How a nanobody fits one face of a DUF3768 protein, mutation by mutation

The target is a DUF3768 domain-containing protein from Alphaproteobacteria, and the sequence used here may be only one domain of it. The binder is a nanobody of 114 residues. Structures and binding effects here are all computed, not measured, so none of them should be taken as an experimental finding.

Target sequence: MDEDSVTKIRQLNDHARCNFADCQIVLTRAVQKLENLDCLFTQIQQFDVFTQANDPYGEHDFGSLRFAGETIFWKIDYYDLDRRNHSPDPSDPNVTARVLTIMLGEEY

Starting nanobody sequence: DVQLQESGGGLVQAGGSLRLSCAASGSFFEAVLTGWWRQAPGKEREFVARIILLTATSLADSVKGRFTISIDSAENTLALQMNRLKPEDTAVYYCFANYFGAYWGQGTQVTVSS

Structure prediction before any mutation:
Amino acid sequence: MDEDSVTKIRQLNDHARCNFADCQIVLTRAVQKLENLDCLFTQIQQFDVFTQANDPYGEHDFGSLRFAGETIFWKIDYYDLDRRNHSPDPSDPNVTARVLTIMLGEEY
Amino acid sequence: DVQLQESGGGLVQAGGSLRLSCAASGSFFEAVLTGWWRQAPGKEREFVARIILLTATSLADSVKGRFTISIDSAENTLALQMNRLKPEDTAVYYCFANYFGAYWGQGTQVTVSS
Repeated sequence: MDEDSVTKIRQLNDHARCNFADCQIVLTRAVQKLENLDCLFTQIQQFDVFTQANDPYGEHDFGSLRFAGETIFWKIDYYDLDRRNHSPDPSDPNVTARVLTIMLGEEY
Repeated sequence: DVQLQESGGGLVQAGGSLRLSCAASGSFFEAVLTGWWRQAPGKEREFVARIILLTATSLADSVKGRFTISIDSAENTLALQMNRLKPEDTAVYYCFANYFGAYWGQGTQVTVSS
């Protein structure tokens, strides 16, 4: 994957996370039971702690945060438009269905 | 696929009120997130208000205390009550739902005259 594709993927992932748009959002049952989900979503929108250790490819497709005494993971996965296989090109939103999943760390 | 249609926009004097409604072809009960965004001429689309899992609400700082978002589950409609309107609230307002993907309405114009 070339550098322009990684940059485009990162921009698409940031847009999806920061706006909760252009993606499907999945909350696990455990996350659905948490109180103050508006605060959780705000923290996910504001997440900016990407390091070589947690984001080695620069795609901004995963993050971990603390919320309400829990470790929360969020991740973006790239599917084809039927959601049956991996996207043929994650840098192209016309062939990609992005899924943002929010879960407890122990569910990962 | 969910289809969304806004109504209730129009021209109003500053200090006035409007109530926007959004009808959906699918159930708001199955959406993770529903809400309202707006776009003023020459500006990027911006968040106004949303409801997460039909219970947790969030509003942009610029509209807190003036706008209220709600869902009428019997009518399957999403509403935005806009009070104490200001000229800077002038924009096209879009209904939005996230359910198996993001869905947008066509938009309804709100114009607030000074």

Residues in both chains are numbered sequentially along the sequences shown, not by an antibody scheme. The nanobody sits on a compact patch of the target made from a loop and strand around Phe20 to Leu27, a helical stretch from Gln32 to Gln45, and Arg83 on a separate loop. In the starting model, CDR1 of the binder offers Val32 to the target's Ile25 and Leu27, and Leu33 to its Phe20 and Phe41. From CDR2, Arg50 lies against Phe20 and hydrogen-bonds to Gln45, Ile52 sits on Leu37, Asp38 and Phe41, Leu53 covers Leu27, Gln32 and Leu37, and Ala56 rests on Leu37 and Asp38. In CDR3, the side chain of Asn98 hydrogen-bonds to the target backbone at Phe20, Cys23 and Ile25, Phe96 and Ala102 both lie against Ala21, and the backbone of Phe100 hydrogen-bonds to Arg83. Framework residue Trp37 adds a contact with Asn19. The patch is therefore mixed: greasy in the middle, with polar groups and exposed backbone around it.

The first mutant carries Arg50Leu in CDR2 and Asn98Ser in CDR3. Arg50 touches the target's Phe20 and hydrogen-bonds to Gln45, while Asn98 holds the backbone of Phe20, Cys23 and Ile25 and also rests on Ile25. With both mutations installed, the binder is predicted to prove far inferior, and the starting design stays the best so far. The model finds no placement it trusts for this mutant, so there are no new contacts to read. Leucine cannot replace arginine's hydrogen bond, and serine is shorter than asparagine, so either change could plausibly hurt; the pair doesn't say which does.

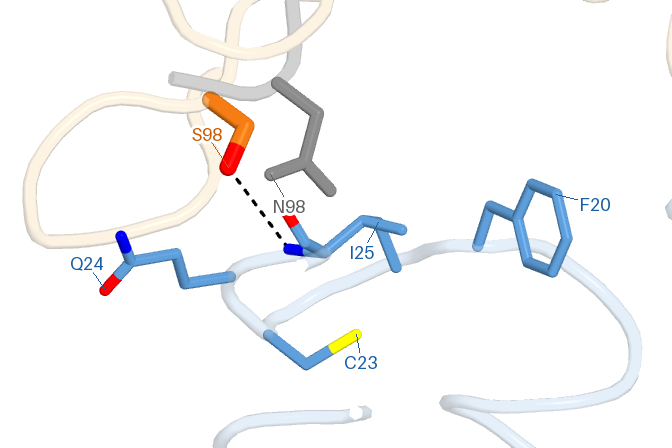
Close-up of Asn98Ser near target residues Phe20, Cys23, Gln24 and Ile25, with the old side chain in gray, the new one in orange and the target's residues in blue. These views use one predicted model apiece and draw its polar contacts as dashes; a bond that most other predictions lack is treated as absent in the text.

Another mutant combines Val32Ser in CDR1 with Arg50Tyr in CDR2. Val32 lies against the target's Ile25 and Leu27, and Arg50 has the contacts with Phe20 and Gln45 already described. Within the binder, these two changes are predicted to decrease affinity for the target by a wide margin, so neither is kept. Again the model settles on no reliable pose. A likely contributor is that serine puts a small polar group where valine met two greasy residues, but tyrosine also removes arginine's positive charge, and the two effects can't be separated.

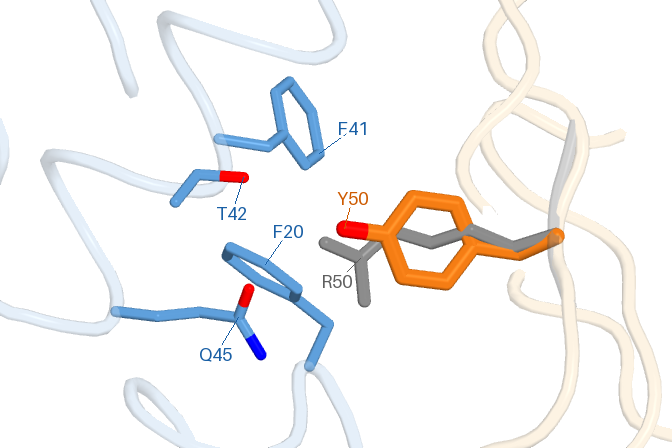
Close-up of Arg50Tyr, with the variant laid onto the earlier design's pose, near target residues Phe20, Phe41, Thr42 and Gln45.

Phe100Arg is a single mutation in CDR3. Phe100 reaches the target through its backbone, which hydrogen-bonds to Arg83; its aromatic ring has no listed contact of its own. The flag on Phe100Arg is a possible affinity gain, a clear one by prediction, and arginine at position 100 is carried forward in the new best design so far. The backbone hydrogen bond to Arg83 is unchanged, and no other contact appears, so the contacts don't explain the improvement.

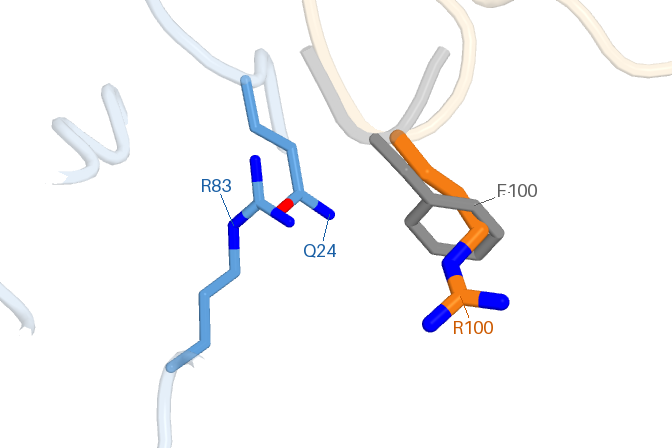
Close-up of Phe100Arg near target residues Gln24 and Arg83.

The next mutant pairs Asn98Phe with Gly101Tyr, both in CDR3. Asn98 makes its side-chain hydrogen bonds to the target backbone, and Gly101 only grazes Cys23, Gln24 and Arg83. With these mutations, binding is predicted to come out weaker than for the best design so far, which stands. The binder shifts to a different pose, in which Phe98 lies against the target's Phe20, Asp38, Phe41 and Gln45, while Tyr101 makes no lasting contact. Phenylalanine finds greasy surface, but its side chain cannot form the hydrogen bonds asparagine made, which may be part of the cost.

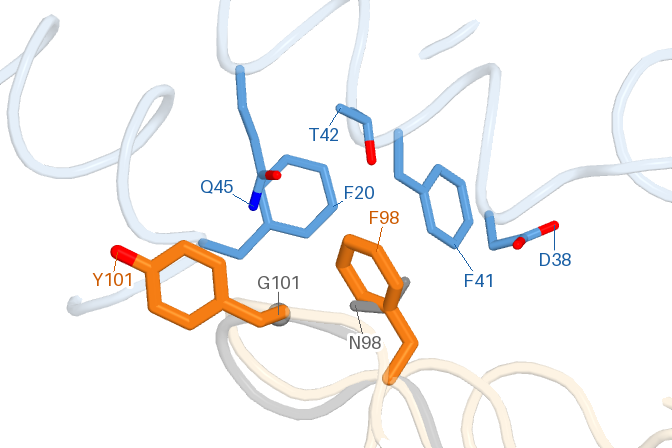
Close-up of Asn98Phe in the mutant that also carries Gly101Tyr, with the old binder laid onto the new pose, near target residues Phe20, Asp38, Phe41, Thr42 and Gln45.

Asn98Phe also appears with a different partner, Thr57Asn in CDR2. Thr57 makes only a marginal contact with the target's Asp38, and Asn98 is again the residue holding the loop backbone. Once this variant is adopted, the binder is predicted to bind the target more loosely, and the best design so far is unchanged. The pose moves again, Phe98 takes up the same four target residues as before, and Asn57 touches nothing consistently. Since the two mutants share Asn98Phe, that mutation is the likelier common cause, though neither mutant tests it alone.

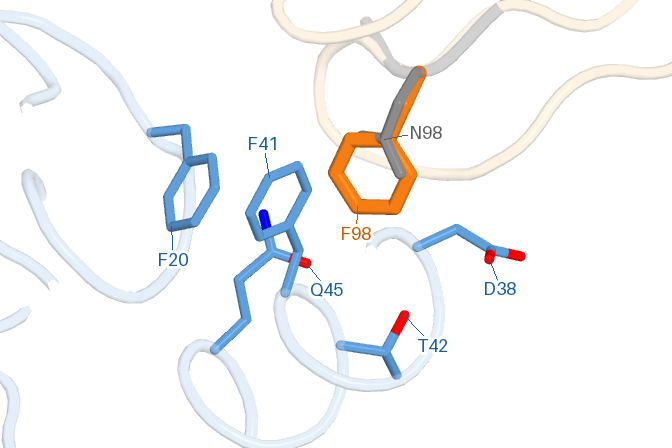
Close-up of Asn98Phe in the mutant that also carries Thr57Asn, with the old binder laid onto the new pose, near target residues Phe20, Asp38, Phe41, Thr42 and Gln45.

Leu33Asp changes one CDR1 residue. Leu33 sits against two aromatic side chains of the target, Phe20 and Phe41. With Leu33Asp installed, the binder is expected to prove much inferior, and leucine stays. The model offers no dependable pose for the mutant. The probable reason is simple: a negative charge is poorly suited to a spot lined by two phenylalanines.

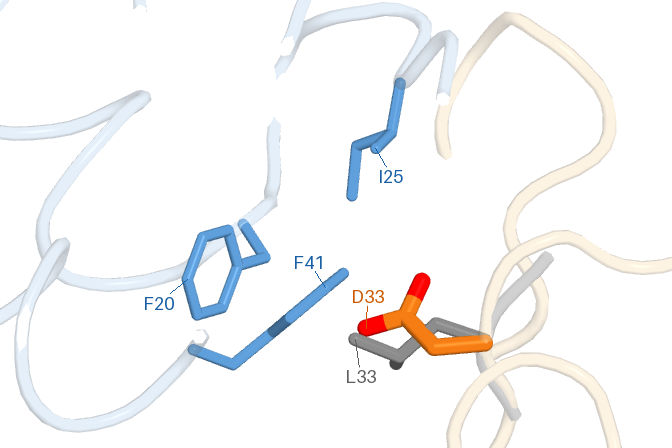
Close-up of Leu33Asp, with the variant laid onto the earlier design's pose, near target residues Phe20, Ile25 and Phe41.

A CDR3 double mutant has Arg100Ser and Gly101Ser. Arg100 hydrogen-bonds to the target's Arg83 through its backbone, and Gly101 has only slight contact with Cys23, Gln24 and Arg83. Within the binder, this pair of changes is predicted to decrease affinity for the target, so Arg100 and Gly101 remain. Ser100 keeps the backbone hydrogen bond, and Ser101 even gains one to Arg83. The contacts alone would suggest no loss, so they don't explain the result.

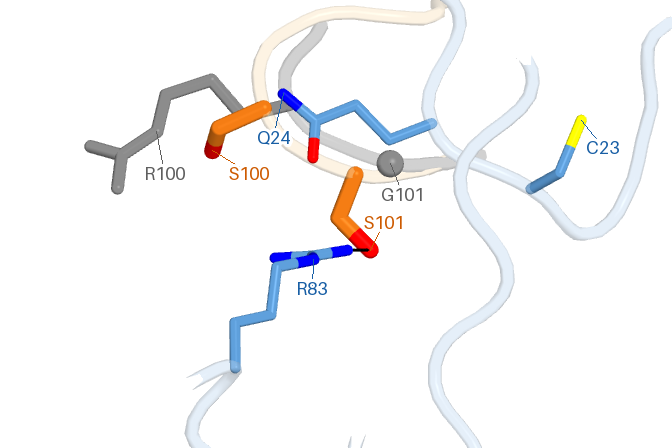
Close-up of Arg100Ser and Gly101Ser near target residues Cys23, Gln24 and Arg83.

Two alanines change together in the mutant with Ala56Ser in CDR2 and Ala102Ser in CDR3. Ala56 rests on the target's Leu37 and Asp38, and Ala102 on its Ala21. The flag on this pair is a possible no-op for affinity: the prediction is about level with the best design so far, which is kept. Both serines stay in place and gain side-chain hydrogen bonds to target backbone, Ser56 at Asp38 and Ser102 at Asp22. Perhaps these gains only offset the cost of burying a polar hydroxyl.

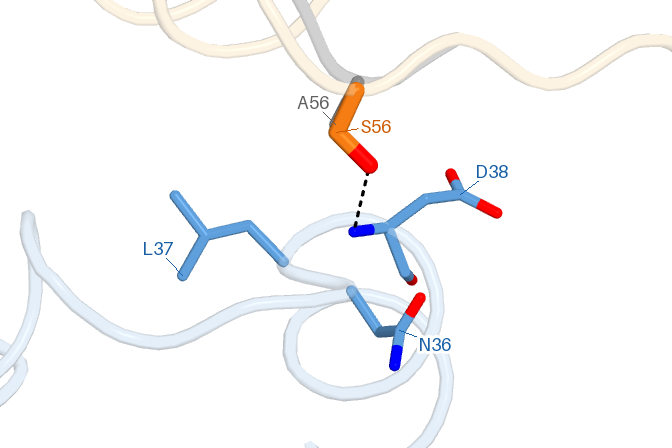
Close-up of Ala56Ser in the mutant that also carries Ala102Ser, near target residues Asn36, Leu37 and Asp38.

Val32Ala in CDR1 is combined with Ala102Gln in CDR3. Val32 covers the target's Ile25 and Leu27, and Ala102 lies close against Ala21. With these mutations, binding is predicted to come out far weaker than for the best design so far, and both are dropped. No trustworthy pose emerges. Alanine fills less space than valine, and glutamine is much bulkier than alanine, so either could disturb the fit; the pair leaves the blame open.

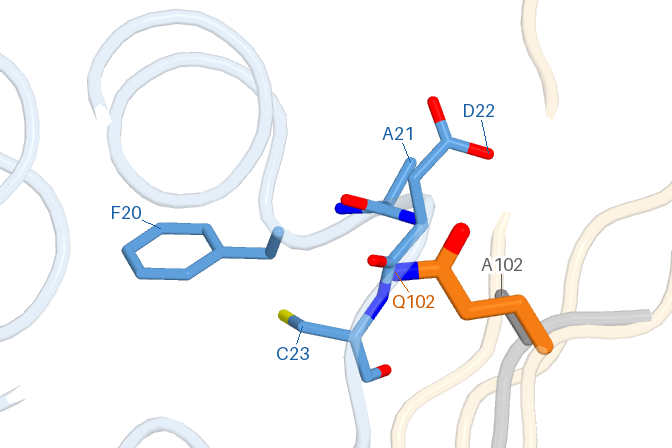
Close-up of Ala102Gln in the mutant that also carries Val32Ala, with the variant laid onto the earlier design's pose, near target residues Phe20, Ala21, Asp22 and Cys23.

Gly101Glu places an acidic side chain in CDR3, close to the target's Arg83. The glycine it replaces has only light contact with Cys23, Gln24 and Arg83. Once the Gly101Glu variant is adopted, the binder is predicted to bind the target much more loosely, and glycine is retained. Glu101 does form a salt bridge with Arg83, but Asn98 loses its hydrogen bond to the backbone of Phe20, and Ala102 loses its contact with Ala21. The new charge pair seems to come at the expense of the loop's other contacts.

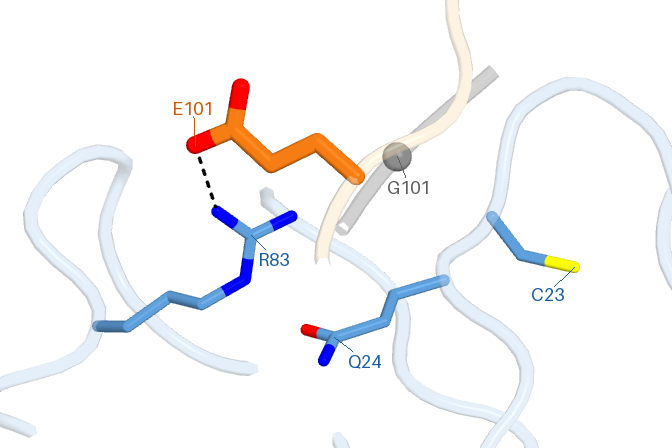
Close-up of Gly101Glu near target residues Cys23, Gln24 and Arg83.

Ile52Leu is a subtle swap in CDR2. Ile52 sits against the target's Leu37 and Phe41. With Ile52Leu installed, the binder is predicted to prove a far inferior one, and isoleucine stays. The model gives no pose it can stand behind. Both side chains are greasy and equal in size, so the difference probably lies in shape, since they branch at different points.

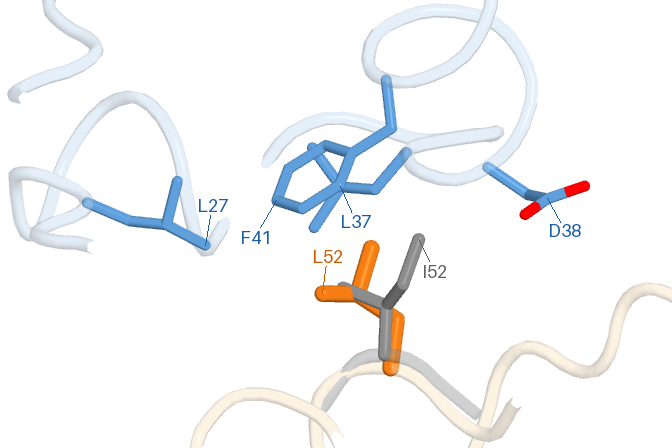
Close-up of Ile52Leu near target residues Leu27, Leu37, Asp38 and Phe41.

Ala56Ser returns, this time with Ala102Gly. As before, Ala56 touches the target's Leu37 and Asp38, and Ala102 touches Ala21. Within the binder, these changes together are predicted to increase affinity for the target, and both are carried forward in a new best design so far. Ser56 hydrogen-bonds to the backbone of Leu37 and Asp38, and Gly102 pairs backbone to backbone with Ala21. Arg50 gains hydrogen bonds to the backbone of Asp38 and to Thr42 while giving up its contact with Phe20, Ile52 now also touches Asp38, and Asn98 loses its bond to the backbone of Ile25. Ser56 with Ser102 was neutral, so glycine at 102 probably matters, perhaps because having no side chain lets the backbones come close.

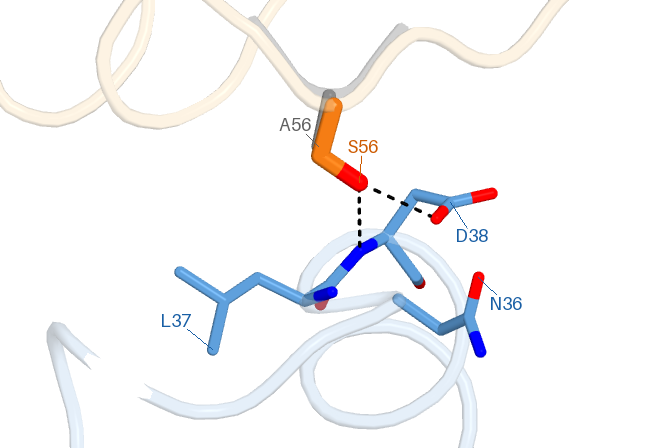
Close-up of Ala56Ser in the mutant that also carries Ala102Gly, near target residues Asn36, Leu37 and Asp38.

Ile52Val tests the same CDR2 position with a slightly smaller side chain. Ile52 now lies against the target's Leu37, Asp38 and Phe41. The flag on Ile52Val is a possible affinity loss, and a large one by prediction, so isoleucine is kept. Val52 still meets Leu37 and Phe41 but no longer Asp38, while the binder's Trp104 picks up a contact with Ala21. Valine is one carbon shorter, which likely leaves the pocket less well filled.

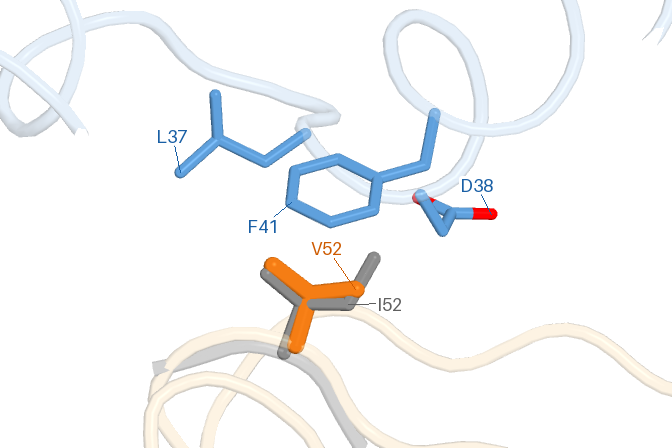
Close-up of Ile52Val near target residues Leu37, Asp38 and Phe41.

Leu54Asp changes a CDR2 residue that has no steady contact with the target, although its neighbor Leu53 does. With Leu54Asp, binding is predicted to come out about equal to the best design so far, which is left as it is. Asp54 makes no steady contact either. A side chain that stays off the target can plausibly change character at little cost.

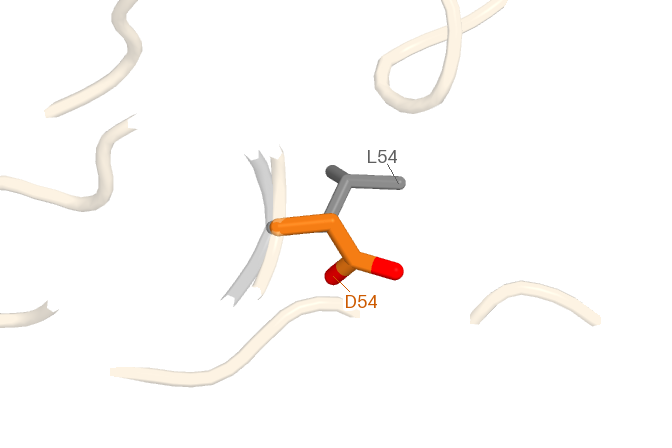
Close-up of Leu54Asp, with no target residue close enough to be drawn.

Thr57Arg in CDR2 is joined with Gly101Asn in CDR3. Thr57 has a fleeting contact with the target's Asp38, and Gly101 a similarly slight one with Ala21, Cys23 and Gln24. Once this variant is adopted, the binder is expected to bind the target far more loosely, and neither mutation is kept. Asn101 hydrogen-bonds to the backbone of Asp22 and Cys23, but Arg57 finds no stable partner. Meanwhile Ser56 loses its hydrogen bond and its packing at Leu37, and Gly102 loses its backbone pairing with Ala21. The new bonds apparently don't repay those losses, whichever mutation causes them.

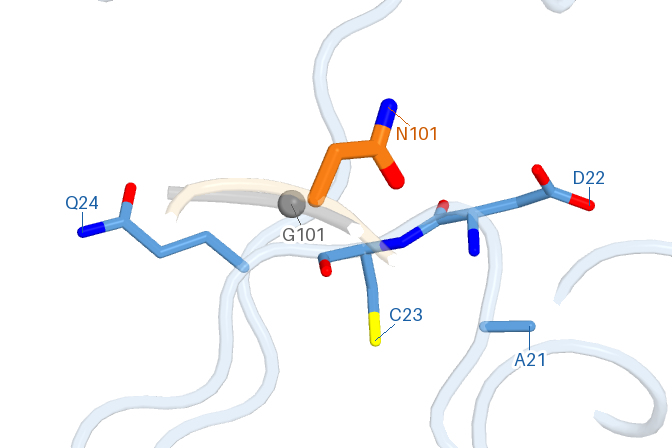
Close-up of Gly101Asn in the mutant that also carries Thr57Arg, near target residues Ala21, Asp22, Cys23 and Gln24.

Asn98Ile tests position 98 on its own. In the best design so far, Asn98 hydrogen-bonds to the target backbone at Phe20 and Cys23 and rests on Ile25. With Asn98Ile installed, the binder is predicted to prove greatly inferior, and asparagine stays. The model has no convincing pose to show. Isoleucine can sit against a greasy neighbor, but its side chain cannot hydrogen-bond to the backbone, which is the likely problem.

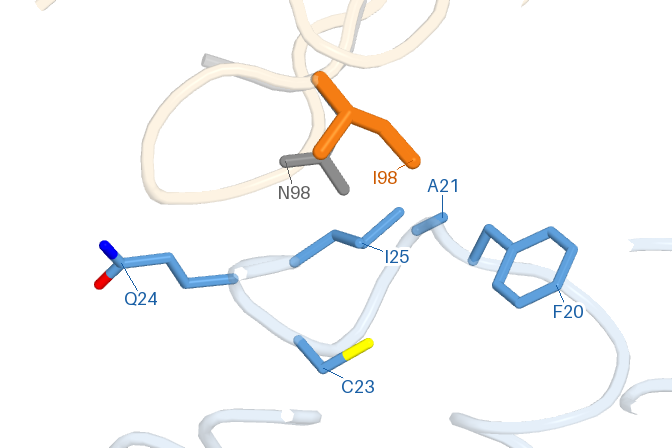
Close-up of Asn98Ile, with the variant laid onto the earlier design's pose, near target residues Phe20, Ala21, Cys23, Gln24 and Ile25.

Leu54Asp comes back together with Arg100Asp in CDR3. Leu54 still touches nothing steadily, while Arg100 lies against the target's Gln24 and hydrogen-bonds to Arg83 through its backbone. Within the binder, this pair of changes is predicted to increase affinity for the target, and both mutations enter the new best design so far. Asp54 remains out of contact. Asp100 gives up Gln24 but keeps the backbone hydrogen bond and adds a salt bridge with Arg83. As Leu54Asp alone was neutral, the gain probably comes from Arg100Asp, which sets a negative charge beside a positive one.

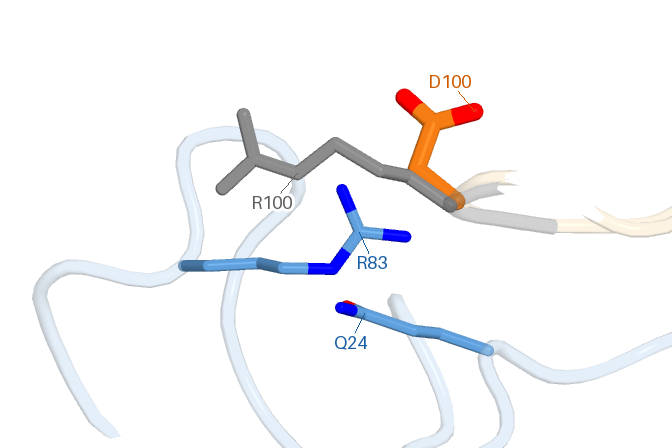
Close-up of Arg100Asp in the mutant that also carries Leu54Asp, near target residues Gln24 and Arg83.

This last mutant is the overall best, and it is predicted to bind far better than the starting design. It differs from the start by Leu54Asp, Ala56Ser, Phe100Asp and Ala102Gly.

Final nanobody sequence: DVQLQESGGGLVQAGGSLRLSCAASGSFFEAVLTGWWRQAPGKEREFVARIILDTSTSLADSVKGRFTISIDSAENTLALQMNRLKPEDTAVYYCFANYDGGYWGQGTQVTVSS

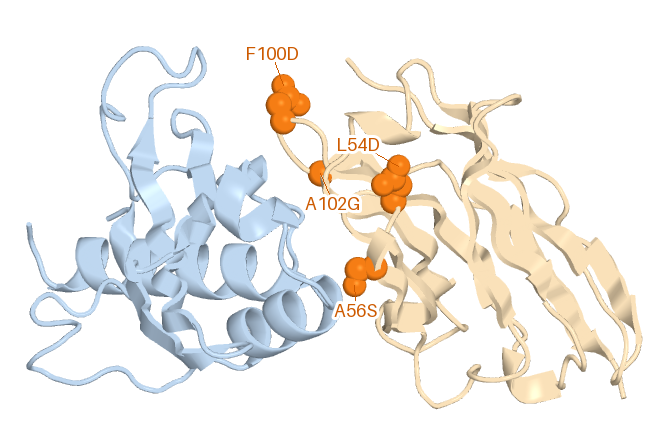
The whole final complex, with the target in pale blue, the binder in pale orange and the side chains that differ from the start shown as orange spheres.

What this target wants from a binder, as far as the predictions go, is a greasy center with precise polar contacts around it. Ile52 is the clearest case: it meets Leu37, Asp38 and Phe41, and both leucine and valine, each tried alone, are predicted to be much worse. Leu33, between Phe20 and Phe41, should stay greasy and uncharged. Val32 probably wants the same, though serine and alanine there were tested only alongside other changes.

Asn98 should keep a side chain that can hydrogen-bond to the loop backbone. Isoleucine alone is predicted to fail badly, and the mutants with phenylalanine or serine also fall short, though each carries a second change. Arg50 ends up in a salt bridge with Asp38 and hydrogen-bonded to Thr42 and Gln45, which favors a long, positively charged side chain, with the caution that leucine and tyrosine were never tried there alone.

Near Arg83, position matters as much as charge. Aspartate at 100 is favored, whereas glutamate at 101 also reaches Arg83 and is predicted to cost far more than it brings. Position 101 is best left as glycine, since every mutant that changes it is predicted to lose. Glycine also looks best at 102, against Ala21, and serine suits 56, though their benefit was seen only together. Position 54 is free to vary, at least between leucine and aspartate. The main thing to avoid is buying one new contact at the expense of the close fit around it.